The target is an anti-sigma factor antagonist.

Target sequence: MDRGERNAEPGRVVLRPAGEIDMATAGEFEATLTEALHRPGVREVVVDLAAVRFLDSSGVRVLVHGVSVGRERDVTLRVTDPQPGVARVLRITGVNTLLGFADSDSDSDAGRPVARGWRGLD

Starting binder: PLSKEDRKNFKDYKEAVRKFKSKEAIAKAEAKIFDVIENIEDPEAKKELQSLFEEFLYAIPPRQ

Structure prediction before any mutation:
């Protein structure tokens, strides 16, 4: 049996949404992400996008808000394995750099928000 | 810096999101702003618009 999946270490949660994240489904995705970010003891949440076929600005907004929530709670939010169409949306909107979407092993690449501009809107 | 046309296109997108209730109108405005961002050749201008877009998304309620 091949077990290519890896459970998160203590304090790490992996979410695997599937299908389409759009205006009709973004609420469910947001609820799941927000619960994980507020879970006691969590330090990192990873959203595995491998099964997500479509993502629009509703999904982007959920990720942007998730970064902000994670910052307030000292929880790192990361994304992994977007399909080509989703990767394009993340690249176009600039969210990939905001989330620390990286191959880097630097200790500062943990997806910490650095968007001072949109943080200043509070 | 962003061109006048790119600033106008982003302004139009923001107005469409704030004033239109139709899902179709918002989706159309979104596709246009994605094309605008993707086609900016100046890397600094592209990053500026991406940042403005992210600021706007942060400011609107998630269920809108």
């Amino acid at each position: 049996m091949d077990r290519g999946e890896r459970n998160a270490e203590p304090g790490r949660v992996v979410l695997r949404p599937a299908g389409e994240i759009d205006m009709a489904t973004a609420g469910e995705f947001e609820a799941t992400l927000t619960e994980a970010l507020h879970r006691p003891g969590v330090r990192e949440v990873v959203v595995d996008l491998a099964a997500v076929r479509f993502l629009d600005s509703s999904g982007v907004r959920v990720l942007v808000h998730g970064v902000s929530v994670g910052r307030e709670r000292d929880v790192t939010l990361r994304v992994t394995d977007p399909q080509p169409g989703v990767a394009r949306v993340l690249r176009i909107t600039g969210v990939n750099t905001l989330l620390g979407f990286a191959d880097s092993d630097s200790d500062s690449d943990a997806g910490r928000p650095v968007a001072r501009g949109w943080r200043g809107l509070d | 810096p962003l061109s006048k046309e790119d600033r106008k296109n982003f302004k139009d997108y923001k107005e469409a999101v704030r004033k239109f209730k139709s899902k179709e109108a918002i989706a159309k405005a979104e596709a246009k702003i994605f094309d605008v961002i993707e086609n900016i050749e100046d890397p600094e201008a592209k990053k500026e618009l991406q940042s403005l877009f992210e600021e706007f998304l942060y400011a609107i309620p998630p269920r809108q």

Every structure and binding outcome here comes from prediction, and none has been measured.

Q: What does Q50F, in the binder's third helix, do to the starting design?

A: It brings a large predicted loss. Gln50 hydrogen-bonds to the backbone of target Arg91 and Ile92 and rests against Thr93. A phenylalanine side chain cannot make those bonds, which may be why the variant has no reliable placement.

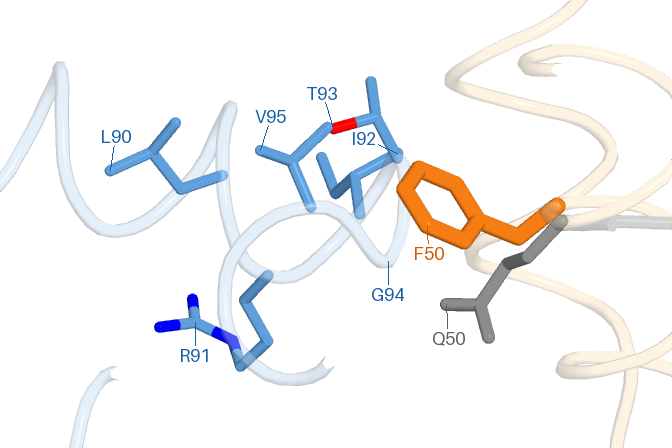
Q50F overlaid on the earlier pose near target Arg91, Ile92 and Thr93, with the old side chain gray, the new one orange and target residues blue. Dashes in these pictures mark polar contacts in a single prediction; a bond that most other predictions lack is treated as absent in the text.

Q: What about E54L, one turn along that helix?

A: The modelled interaction gets much stronger. Glu54 touches target Gly94 and hydrogen-bonds to the Val95 backbone, whereas Leu54 nestles against target Thr93, Val95 and Trp118. This largely nonpolar patch probably suits a hydrocarbon better than a charge. The variant becomes the incumbent, the design to beat.

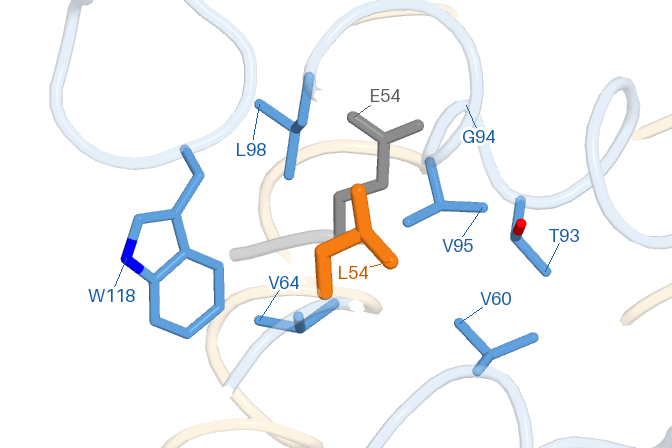
E54L among target Thr93, Gly94, Val95 and Trp118.

Q: How does Q50F+S51E+Y58E+P61Y fare, spanning the third helix and the tail beyond?

A: It badly underperforms in silico, with no trustworthy pose. Besides repeating Q50F, it removes Tyr58, which lies against target Val64, His65 and Trp118 and hydrogen-bonds to Ser68. Binder Ser51 and Pro61 make little contact, so they are weaker suspects.

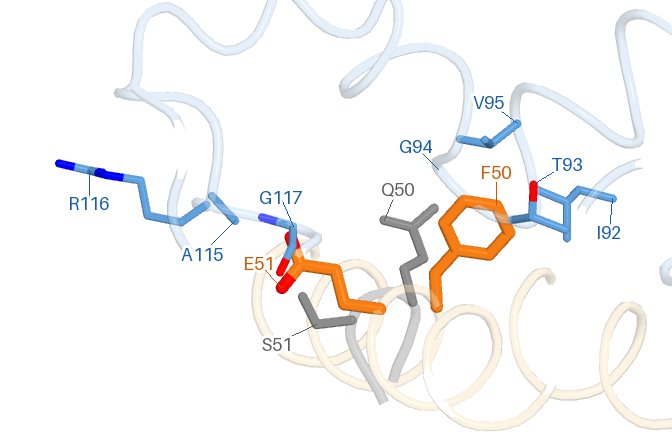
Q50F and S51E overlaid on the earlier pose, near target Ile92, Thr93 and Arg116.

Q: And F34S, in the second helix?

A: Predicted affinity is far lower, and the model cannot settle on a complex. Phe34 covers target Val89, Ile92 and Thr93. Small, polar serine presumably leaves that hydrophobic surface bare.

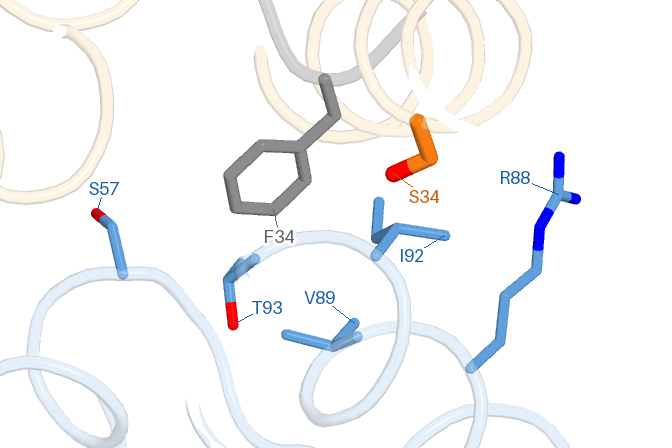
F34S beside target Val89, Ile92 and Thr93.

Q: Where does K47M+L54Y+Y58R+P62K land?

A: This trial is a large predicted loss. Tyr54 meets target Val64 and Leu98 instead of leucine's partners. Arg58 keeps target Val64 but loses the hydrogen bonds to His65 and Ser68 and sits near the similarly charged Arg71. Either swap could be costly, while binder Met47 and Lys62 make no lasting contact.

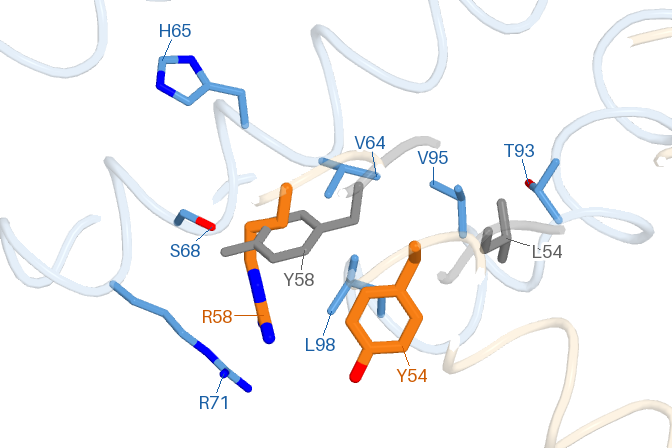
L54Y and Y58R with target Val64, Ser68, Arg71 and Leu98.

Q: What happens when E30R reverses a charge in the second helix?

A: The design is much less likely to bind, by the model. Binder Glu30 sits near the negative target Asp56, yet hydrogen-bonds to both the backbone and side chain of target Ser57. Arginine only grazes these residues, suggesting that the bonds matter more than the charge mismatch.

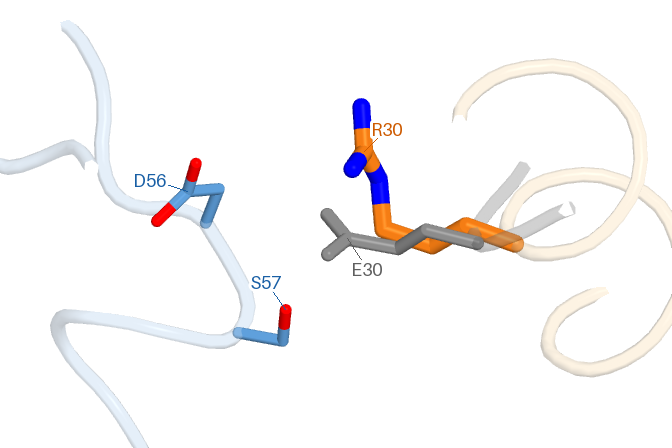
E30R next to target Asp56 and Ser57.

Q: What comes of Y13L+F34V+L57W+Y58L, spread over all three helices?

A: The modelled interaction gets far weaker, with no convincing pose. The swaps remove Tyr13's hydrogen bond to target Ser57, take the rings from binder positions 34 and 58, and add bulk where Leu57 fits against target Val60 and Arg61. Their effects cannot be separated.

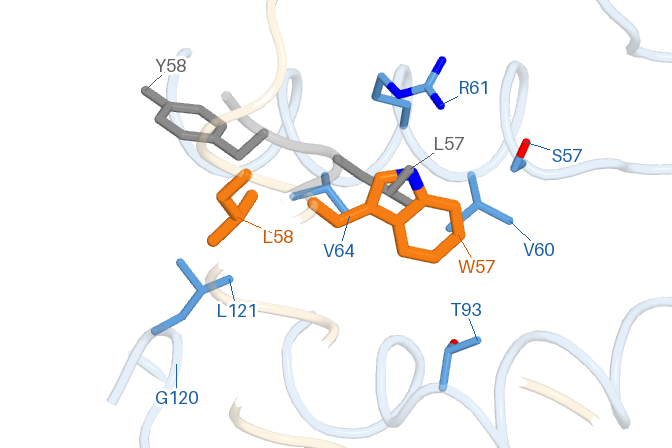
L57W and Y58L near target Val60, Arg61 and Val64.

Q: What if E30L makes position 30 neutral?

A: Predicted affinity is again much lower, and placement becomes uncertain. Leucine removes any repulsion from target Asp56, but its side chain cannot hydrogen-bond to Ser57, which supports the reading of E30R.

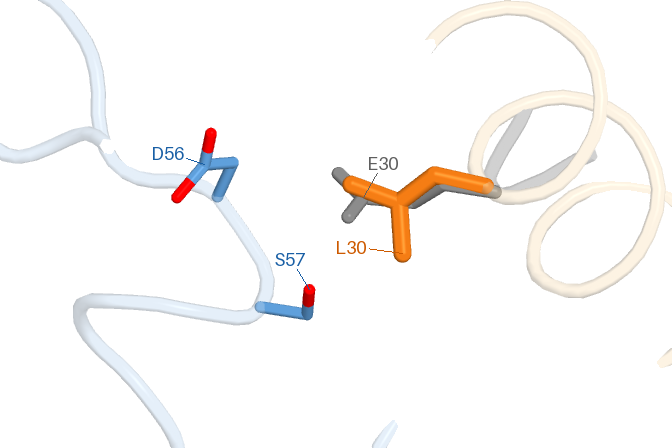
E30L overlaid on the earlier pose beside target Asp56 and Ser57.

Q: How does E30D+I37L+S51E+L54K compare with the incumbent?

A: It underperforms in silico. Asp30 preserves the bonds to target Ser57, and Glu51 brushes target Trp118. Leu37 has less contact with target Ile92 than isoleucine has, while Lys54, despite bonding to the target's Gly94 backbone, brings charge to the nonpolar patch. These last two swaps are plausible causes, though neither is isolated.

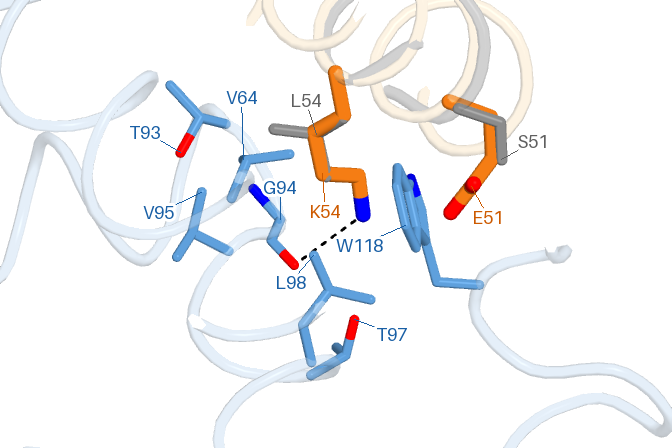
L54K and S51E with target Gly94, Val95, Leu98 and Trp118.

Q: Does I60L, an exchange of isomers in the tail, change anything?

A: Yes, it gives a predicted gain. Both side chains lean on target Arg61, but Leu60 adds a backbone hydrogen bond to it, and binder Gln50 now reaches target Gly94. Moving the branch away from the backbone may let the tail settle better. The incumbent now carries E54L+I60L.

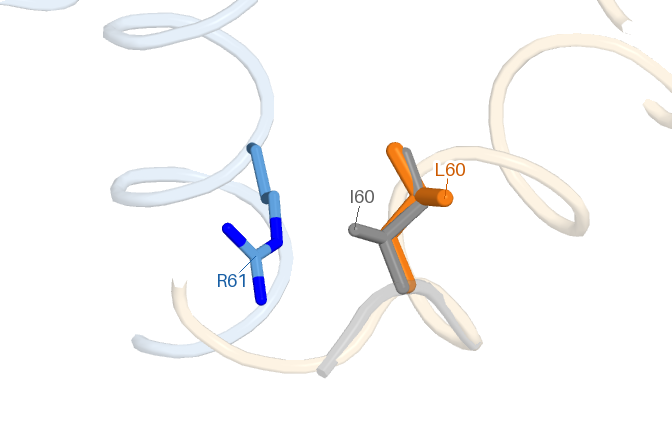
I60L beside target Arg61.

Q: What is the effect of E30V+D35S+L60F+R63I?

A: The model finds this variant far less likely to bind and cannot place it reliably. Val30 cannot keep the side-chain bonds to target Ser57, echoing E30L. Asp35's salt bridge to target Arg88 is also removed and the tail changes twice, so the cause may be shared.

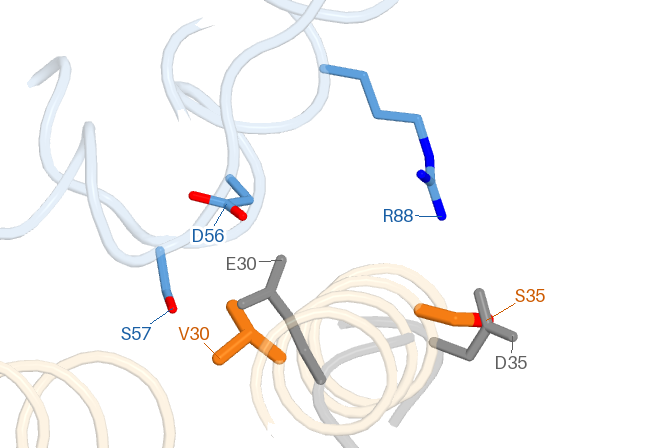
E30V and D35S overlaid on the earlier pose, with target Asp56, Ser57 and Arg88.

Q: And Q50M+F53N+P61E+P62Q?

A: A steep predicted loss follows, leaving no dependable pose. Methionine lacks the amide with which Gln50 bonds to the target backbone, and asparagine lacks the ring Phe53 sets against target Thr93. Replacing two prolines may also loosen the binder's tail beside target Arg61.

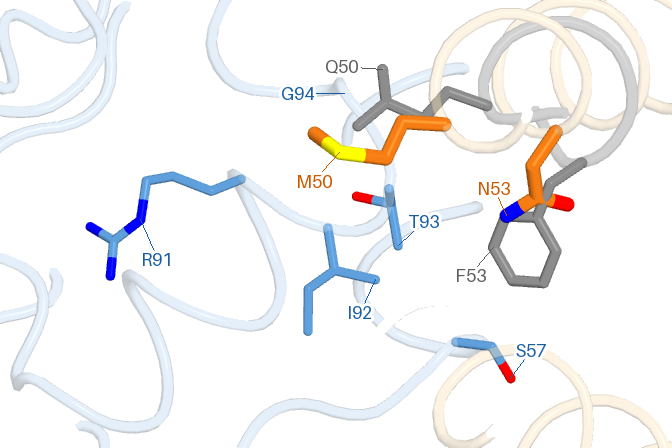
Q50M and F53N near target Arg91, Ile92 and Thr93.

Q: What does the model make of E30D+D35W+S51W+R63I?

A: It outperforms the incumbent in silico, and all four swaps carry forward. Where Arg63 only skims target Met23, Ile63 lies against target Ala26, Gly27, Ser58 and Arg61, with a backbone hydrogen bond to the target's Glu30. Trp51 reaches target Val114, and Asp30 keeps the bonds to target Ser57. Trp35 gives up the salt bridge to target Arg88, which therefore seems dispensable. The tail's new seat may explain the gain, but no swap is tested alone.

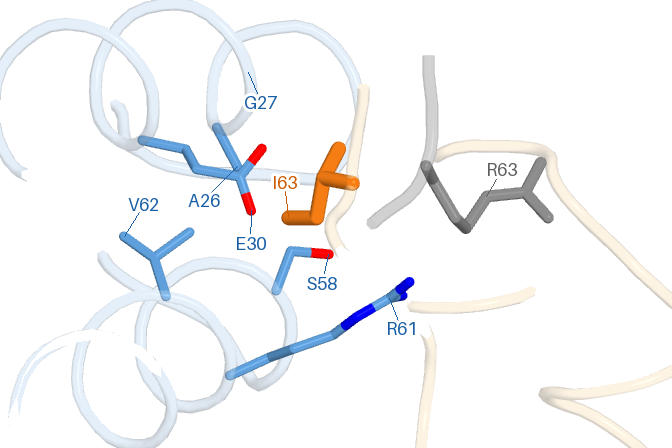
R63I, with the old binder overlaid on the new pose, among target Ala26, Gly27, Glu30, Ser58 and Arg61.

Q: How about Y13I+F34I+E38M+K47L?

A: Predicted affinity is far lower, and no clear binding mode emerges. The binder loses the Tyr13 hydroxyl beside target Ser57, the Phe34 ring, and Glu38's salt bridge to target Arg88. Lys47 has no stable partner to lose. Given F34S, the ring is a reasonable suspect, though not the only one.

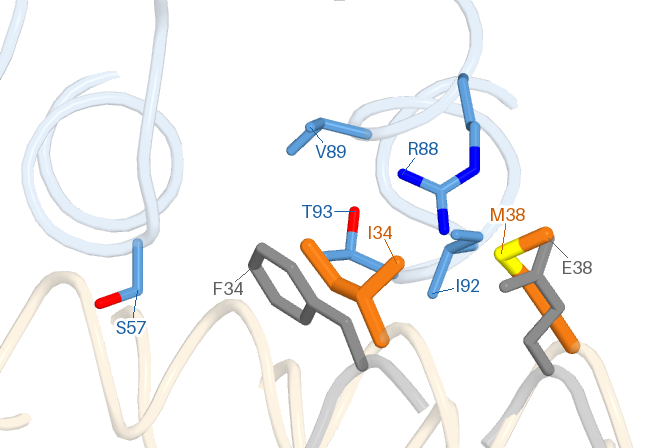
F34I and E38M overlaid on the earlier pose, near target Arg88, Val89 and Ile92.

Q: What does L54D do in the third helix?

A: The modelled interaction gets much weaker. Asp54 abandons leucine's patch for a salt bridge with target Arg61, the binder shifts, and its Leu57 and Leu60 lose backbone bonds to target His65. The new ion pair apparently cannot repay those losses.

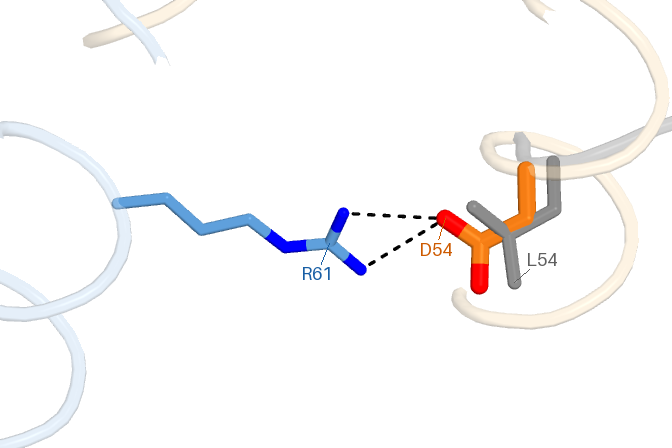
L54D and target Arg61, with the old binder overlaid on the new pose.

Q: And W51M, a turn earlier?

A: Predicted affinity is essentially unchanged, so the incumbent stays. Trp51 rests on target Val114, while Met51 only grazes target Trp118. The tryptophan's contact thus appears to contribute little.

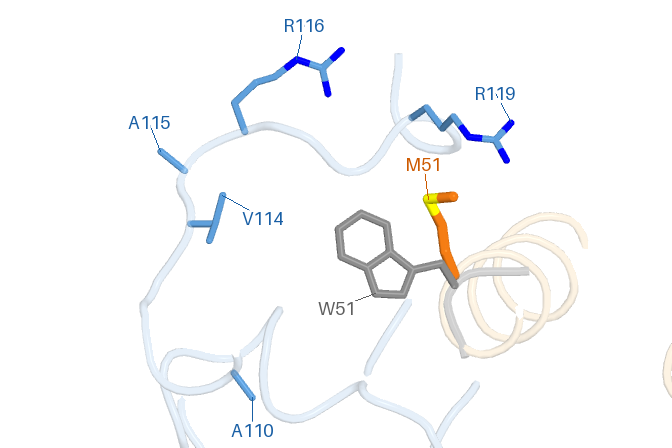
W51M near target Val114, Ala115 and Arg116.

The best design overall carries E30D+D35W+S51W+E54L+I60L+R63I. Its interface is confidently modelled, and it far outperforms the start in silico.

Final binder: PLSKEDRKNFKDYKEAVRKFKSKEAIAKADAKIFWVIENIEDPEAKKELQWLFLEFLYALPPIQ

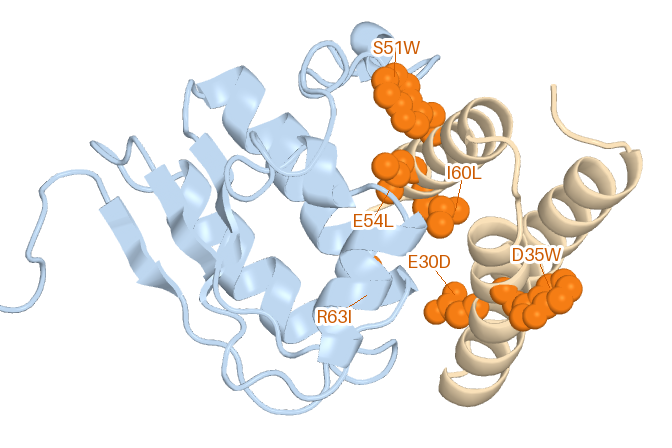
The final complex, with the target pale blue, the binder pale orange and side chains that differ from the start as orange spheres.

The predictions favor a binder that covers the target's nonpolar surface, with Phe34 over target Val89, Ile92 and Thr93, and Leu54 against target Val95 and Trp118. They also favor two polar anchors: Gln50 for the backbone of target Arg91 and Ile92, and aspartate or glutamate at position 30 for target Ser57. In the tail, leucine is preferred to isoleucine at 60, beside target Arg61. Tyr58 against target Val64, His65 and Ser68, and Ile63 by target Ala26 and Gly27, look useful too, though that evidence comes from combined swaps. Binder positions 35 and 51 seem tolerant.

The predictions argue against a charge at 54, a small side chain at 34, and trading the hydrogen bonds at 30 or 50 for hydrophobic bulk. They also disfavor arginine at 30, however attractive the nearby target Asp56 makes it look.